Side-chain swaps in a minibinder against Salmonella YfjF

An arginine flanked by a tyrosine and a proline marks the binding site on YfjF, a UPF0125 protein from Salmonella typhimurium. Its loop runs on through a leucine and an isoleucine, and the site also takes in several strands and the C-terminal helix. The binder is an 83-residue minibinder that meets this surface mainly with its second and third helices. All structures and binding effects described here are computed, and none has been measured.

The target sequence is: MPDKLVVEVAYALPEKQYLQRVTLEEGATVEEAIRASGLLELRTDIDLAKNKVGIYSRPVKLTDTVQDGDRVEIYRPLIADPKALRRQRAEKSAGR

The starting binder is: SEAVRRRVEELIAEFDRKFDATERRIARGEDDIDDDLEELILIATRLLIRAMDLKDPEDEALKQRIRDVNERNEALLEAQYLQ

Computed backbone of the complex, before any changes:
Amino acid sequence: MPDKLVVEVAYALPEKQYLQRVTLEEGATVEEAIRASGLLELRTDIDLAKNKVGIYSRPVKLTDTVQDGDRVEIYRPLIADPKALRRQRAEKSAGR
Amino acid sequence: SEAVRRRVEELIAEFDRKFDATERRIARGEDDIDDDLEELILIATRLLIRAMDLKDPEDEALKQRIRDVNERNEALLEAQYLQ
Repeated sequence: MPDKLVVEVAYALPEKQYLQRVTLEEGATVEEAIRASGLLELRTDIDLAKNKVGIYSRPVKLTDTVQDGDRVEIYRPLIADPKALRRQRAEKSAGR
Repeated sequence: SEAVRRRVEELIAEFDRKFDATERRIARGEDDIDDDLEELILIATRLLIRAMDLKDPEDEALKQRIRDVNERNEALLEAQYLQ
């Protein structure tokens, strides 16, 4: 009998956390789980080219497969280089 | 469950250790801290995700500790980006 997988997909910001549950075909990838979850439609700030992903706090690739009961985790974007930002602000102030 | 609570407490301890170490580097004037800040964001995010598994009313104190972690993390990040 064809096996269905039930996985969760989570995205967490400090101010709001999302948890979606999806049913997938066996062999489904992390990317397929995320796209099936509907989170990309709910949060336009998610960019799979930029956001890191994991399963149970382990980094994974979008092409990795999921298993039944997995929780795919989408991590918020890493913050820009603070030193570069401070330098940029100093240059901007001087140019005005 | 007790396993979830234990994992959350481990992550909070990991965050606290890294946060304190990062603050000490900043106080010494070190500015090569981007990797430290990225690690703190990751730990704090893992805590927010694990908090979804804390379902019992008795877990509210632990959820508050997670919110406190995130408040401290955001304050540190804001100080680094907005100054």

What does L37E/I41E/Q83M do to the starting binder? Predicted binding is weaker, so the start remains the running best. In helix 2, binder I41 lies against target R76 and I79, whereas E41 forms a salt bridge with R76 and touches L78. At the binder's tail, M83 loses the backbone hydrogen bond to target R89, and position 37 makes no lasting contact either way. The new charge pair apparently does not cover the combined cost.

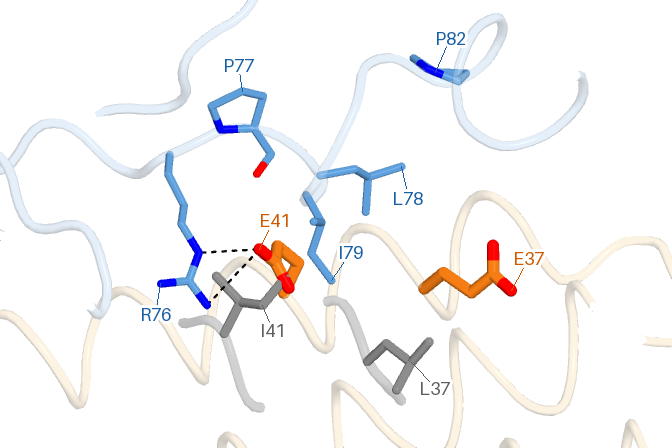
Binder swaps I41E and L37E, with old side chains in gray, new ones in orange, and target residues including R76, L78 and I79 in blue. Each close-up shows one of several predicted models, with close polar atoms joined by dashes; the text counts only contacts that most of the models share.

How does R46I/Y81F compare with the start? It scores above it and becomes the running best. Binder I46 gives up the arginine's hydrogen bond to the backbone of target S57 but rests against both S57 and Y75. In helix 3, F81 keeps the tyrosine's contacts with target I79, P82 and L85 and adds L78 and R86. Both swaps plausibly improve nonpolar packing, though neither can be credited alone.

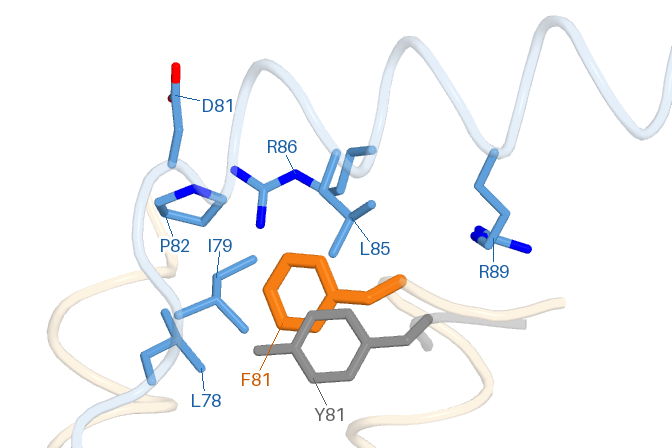
Binder swap Y81F with target L78, I79, P82, L85 and R86.

What follows from adding T45D/E74Y/F81L? Predicted affinity is far lower, and the swaps are dropped. Binder D45 leaves target A12 and gains a salt bridge and a backbone hydrogen bond with R76. Y74 gives up the glutamate's bridge to R76 and contact with P14, moving to target L85 and Q88. L81 retains only L78 and I79 of the patch that phenylalanine covers. Lost packing and the cost of burying an aspartate may both contribute.

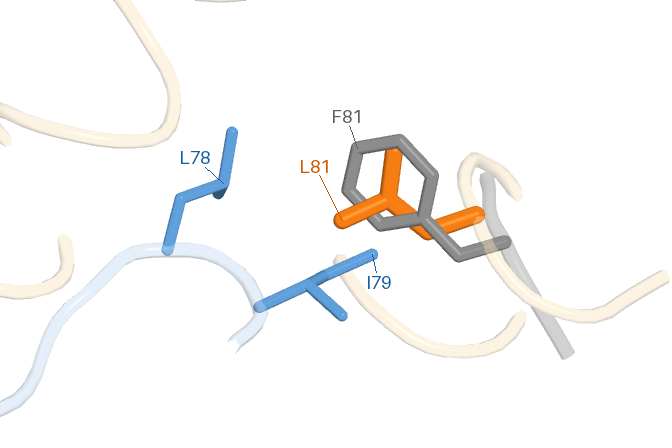
Binder swap F81L with target L78 and I79, the old binder laid onto the new pose.

Where does K55P/E74Y/A79S stand? It scores below the running best. Binder Y74 finds no stable partner to replace target P14 and R76, and S79 only grazes target R89, with which A79 makes a backbone hydrogen bond. Loop position 55 stays out of contact. The lost polar links are a likely cause, although proline could also affect the binder's fold.

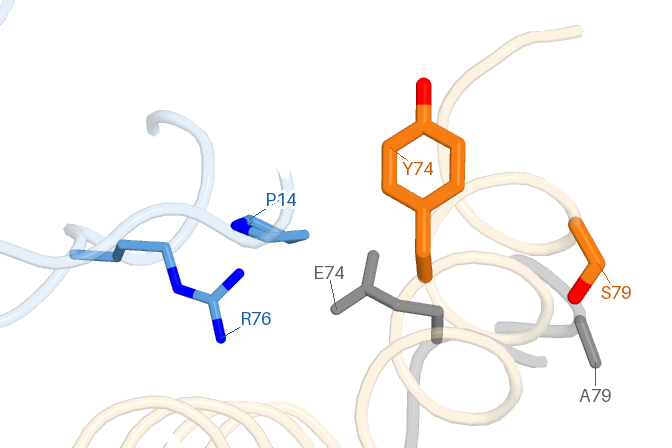
Binder swaps E74Y and A79S with target P14 and R76.

And if the variant is I41N/E74Y? The pair is predicted to be harmless but brings no gain, so the running best stands. Where binder I41 simply leans on target R76 and L78, N41 keeps L78 and hydrogen bonds to R76 and to the backbone of R76 and P77. Y74 replaces the salt bridge to R76 with a hydrogen bond and touches target P14 and I79. The new bonds may roughly offset the lost charge pair.

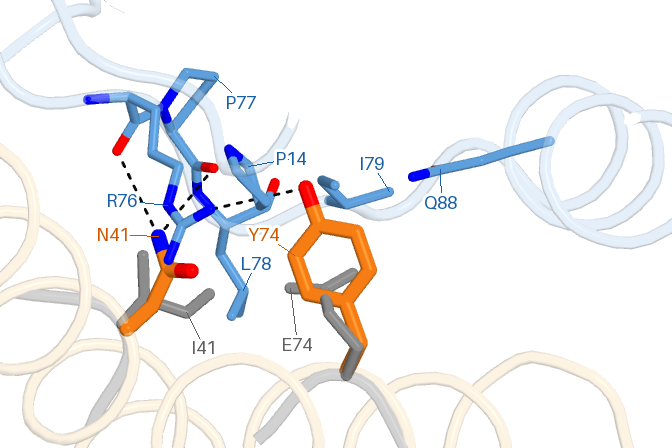
Binder swaps E74Y and I41N with target P14, R76, P77 and I79, the old binder laid onto the new pose.

What happens with T45A/E74Y? Predicted binding is much weaker. Binder A45 keeps target Y75 but no longer reaches A12, Y74 has no steady partner, and the unchanged I41 slips off target R76. That arginine thus loses both a salt bridge and a packing neighbor, which may explain the drop, but the blame cannot be divided between the swaps.

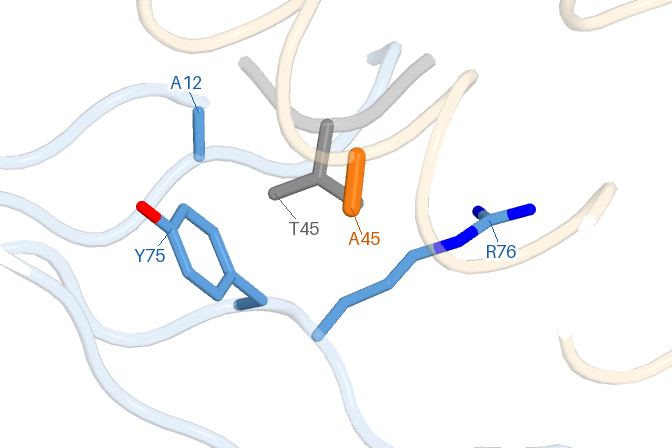
Binder swap T45A with target A12, Y75 and R76.

How does I41E/D53Y/L82Q fare? It scores far below the running best. Binder E41 again pairs with target R76, this time losing L78. Y53 trades the aspartate's salt bridge with target R71 for a hydrogen bond to E8 and packing against L19 and R71, while Q82 loses a faint contact with target R89. Giving up the acid beside R71 is a plausible cost, and glutamate at 41 may be another.

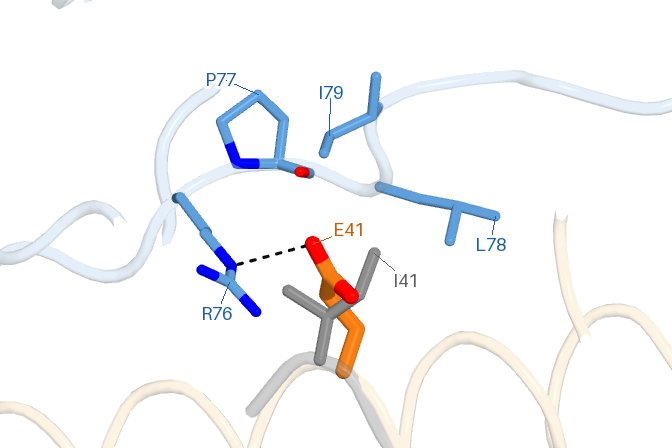
Binder swap I41E with target R76, P77, L78 and I79.

What is the effect of L42V/L48Y? It is predicted to be very harmful. Binder V42 still meets target Y75, as leucine does. Y48 keeps target Q17 but moves from A12 to P14, and binder T45 and I49 lose A12 as well. The ring may be too bulky for helix 2 to settle against this strand, though the shorter valine could share the blame.

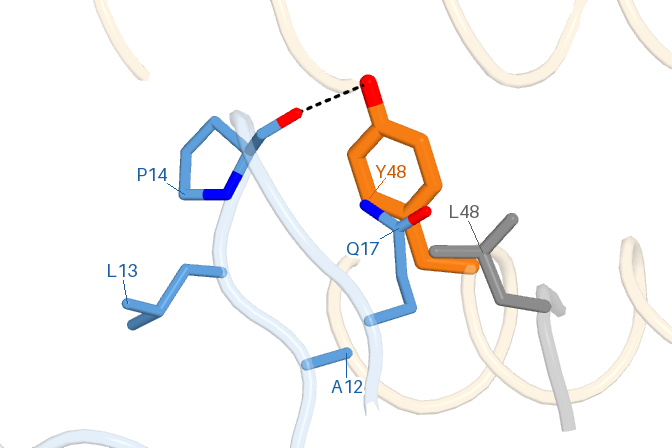
Binder swap L48Y with target A12, L13, P14 and Q17.

What about D53E/E78A/F81L? Predicted affinity is lower. Binder E53 preserves the salt bridge with target R71, and position 78 has no lasting contact before or after. The clearest change is at 81, where leucine only brushes target L78, I79 and P82 and no longer reaches L85 or R86. This suggests that the patch suits a broad aromatic ring.

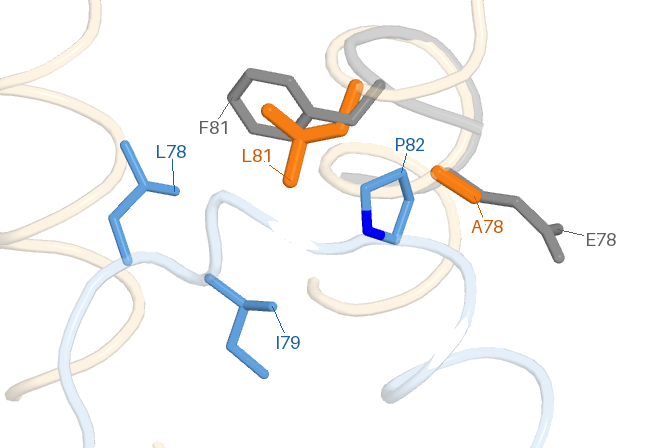
Binder swaps F81L and E78A with target L78, I79 and P82, the old binder laid onto the new pose.

Where does I41N/T45A/N73L land? It scores above the running best, and all three swaps are carried forward. Binder N41 hydrogen bonds to both the side chain and the backbone of target R76, A45 keeps Y75 while losing A12, and position 73 still only skims R76. The pose shifts, bringing binder L48 onto target L13 and P14, and binder N70 onto P14. Neither I41N nor T45A gives a gain when paired with E74Y, so the benefit seems to depend on the combination, or on leucine stabilizing helix 3.

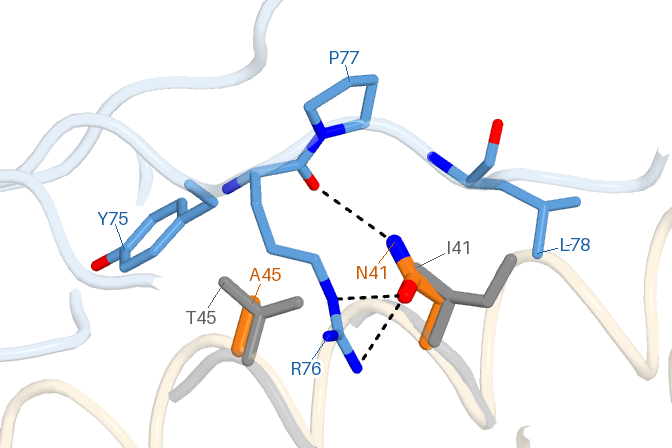
Binder swaps I41N and T45A with target Y75, R76 and L78, the old binder laid onto the new pose.

On this background, what does D34L/E74Y/L82G do? Predicted binding is about the same, and the variant is not kept. Binder E74 now has only glancing contacts with target P14, Q88 and R89, so there is no salt bridge to lose. Y74 rests on P14 and hydrogen bonds to R76, L34 just reaches target L78, and position 82 stays clear. The added contacts bring no evident benefit.

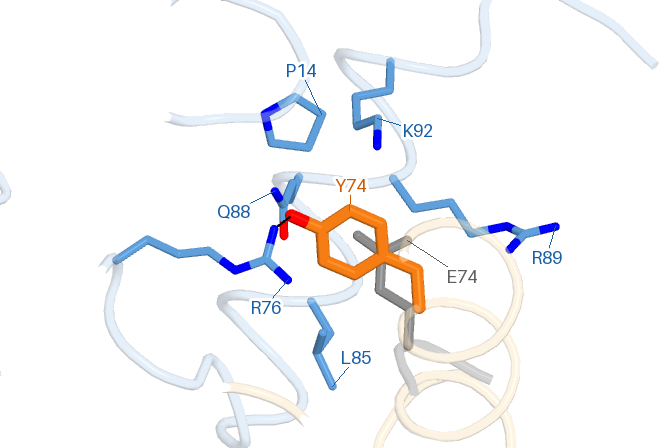
Binder swap E74Y with target P14, R76, Q88 and R89.

How does L48F/L77R compare? This pair is predicted to be harmful. Binder F48 keeps target L13 and P14 but exchanges A12 for R76, and binder N70 comes off P14. R77 retains the leucine's contacts with target L78 and L85 and adds I79, including a bond to its backbone. The contacts give no clear explanation, though crowding at 48 or burying a charge at 77 could be costly.

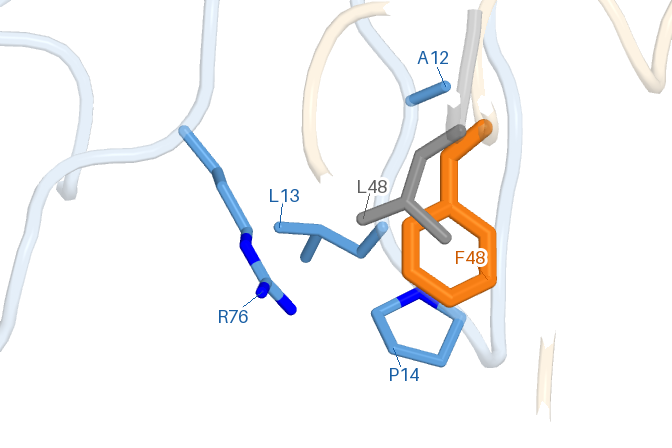
Binder swap L48F with target A12, L13, P14 and R76.

What comes of K18R/E74Y? Predicted affinity is essentially unchanged, and so the running best stays. Binder position 18, in helix 1, makes no steady contact with either side chain. Y74 replaces the glutamate's light contacts with a hydrogen bond to target R76 and packing against R76, L85 and Q88, while binder L77 loses L85. Tyrosine again appears merely tolerated in this pose.

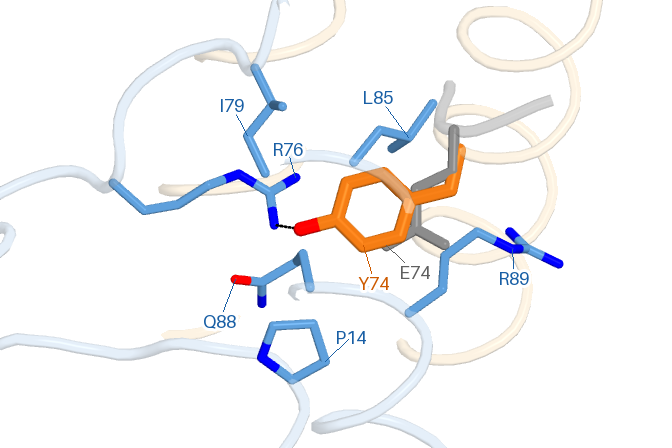
Binder swap E74Y with target R76, L85 and Q88.

What does D31T/M52I/L82G change? Predicted binding is stronger, making this the running best. Binder I52 keeps target Q17 but loses the methionine's contact with L19, G82 lightly touches target P82, L85 and R86, and loop position 31 stays out of contact. Binder I46 also regains target S57. These small changes do not readily explain the gain, and no swap is isolated.

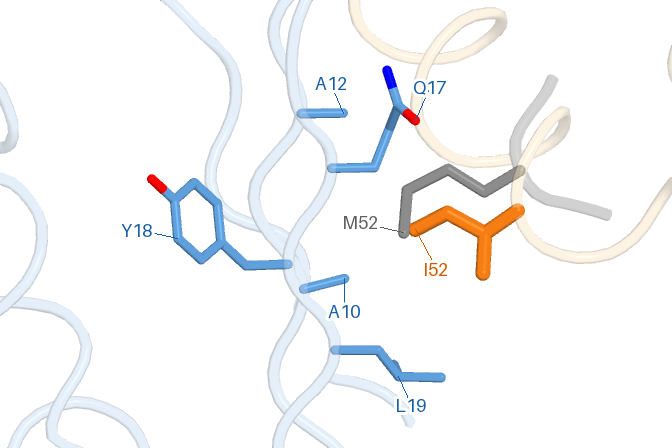
Binder swap M52I with target Q17, Y18 and L19.

How does L42Y/L48Y/E78D turn out? It scores below the new running best. Binder Y42 keeps target Y75 and adds a hydrogen bond to the S57 backbone. However, Y48 holds P14 without L13, and the shorter D78 loses the salt bridge that E78 now makes with target R89. Once more a ring at 48 accompanies a decline, and the acid's reduced reach may add to it.

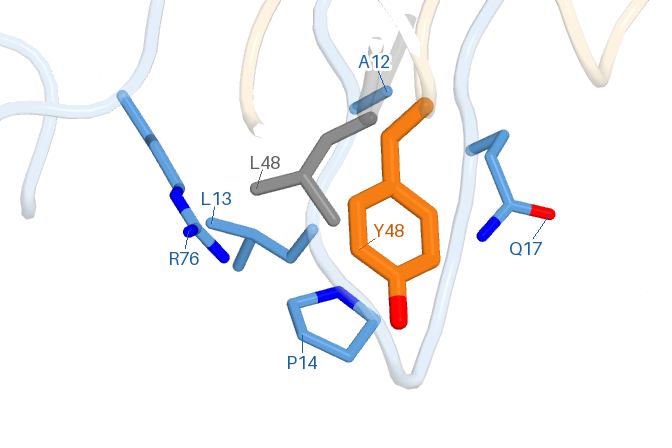
Binder swap L48Y with target L13, P14 and Q17.

What is the result of R7M/I49K/R50Y? Predicted affinity is much lower. Binder I49 lies against target E73 and Y75, whereas K49 gains a salt bridge to E73 but loses Y75 and sits near the like charge of R71. Y50 gives up the arginine's own bridge to E73 and hydrogen bond to S57, and M7 loses only a faint touch on S57. Moving the positive charge from 50 to 49 probably sacrifices packing without relieving repulsion.

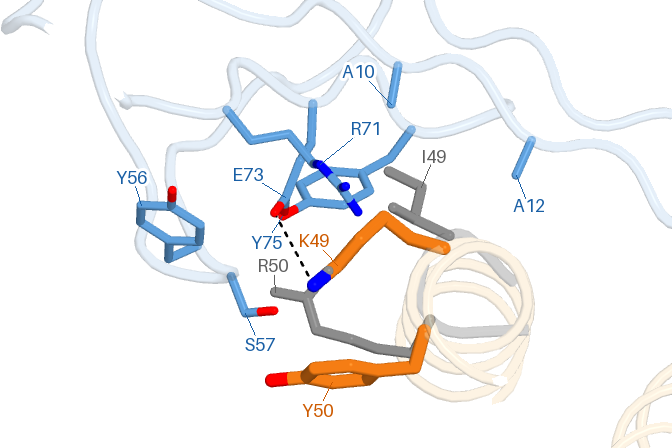
Binder swaps I49K and R50Y with target S57, R71, E73 and Y75.

Where does R7P/A45S/N70Q stand? Predicted binding is weaker. Binder S45 touches target Y75 as alanine does, while Q70 keeps P14 but loses the hydrogen bond to R76. Binder N41 also loses its bond to the R76 side chain. A disturbed network around that arginine is a likely cause, although P7, which makes no lasting contact, may also disrupt helix 1.

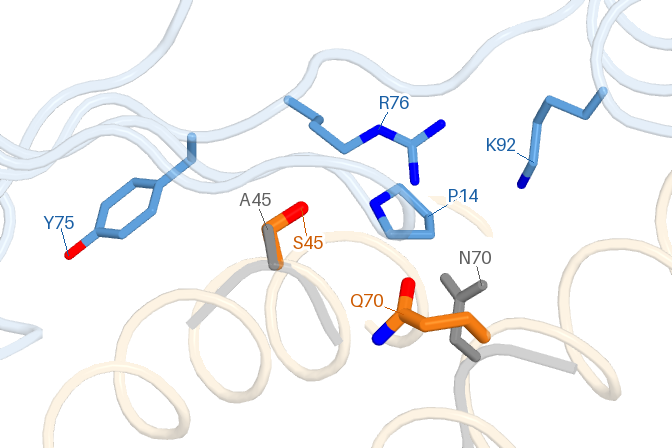
Binder swaps N70Q and A45S with target P14, Y75 and R76.

The overall best carries D31T/I41N/T45A/R46I/M52I/N73L/Y81F/L82G. It scores far above the start, and its interface is predicted with confidence.

Its sequence is: SEAVRRRVEELIAEFDRKFDATERRIARGETDIDDDLEELNLIAAILLIRAIDLKDPEDEALKQRIRDVNERLEALLEAQFGQ

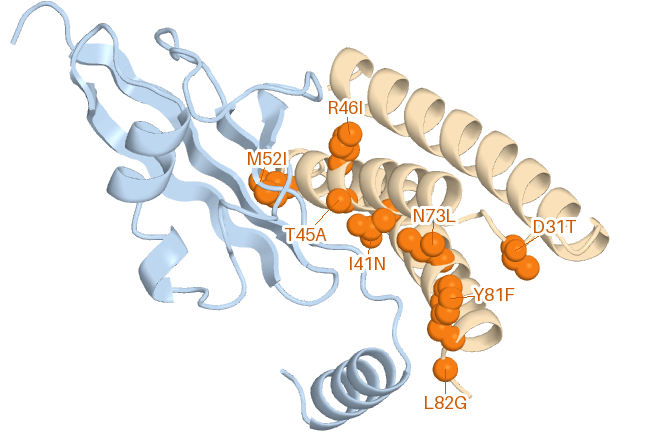
The whole final complex, with the target in pale blue, the binder in pale orange and side chains that differ from the start as orange spheres.

The predictions favor a binder that offers target R76 neutral hydrogen-bonding partners, N41 and N70, amid compact nonpolar side chains. Binder L42, A45, I46 and I49 gather around target Y75, L48 covers L13 and P14, and I52 meets Q17. Binder E38 and L77 rest against target L78. Phenylalanine is favored at 81, although its contact in the final pose is with target A80. Charge pairs complete the interface, joining binder R50 to target E73, D53 to R71, E74 to K92 and E78 to R89.

The predictions disfavor variants with an aromatic ring at 48, leucine at 81, an acid at 41 or 45, lysine at 49, or tyrosine in place of the charges at 50 and 53. Tyrosine at 74 is at best neutral. Because every variant combines swaps, these preferences are inferences, but they repeatedly show that a new salt bridge or hydrogen bond is not enough to ensure higher predicted affinity.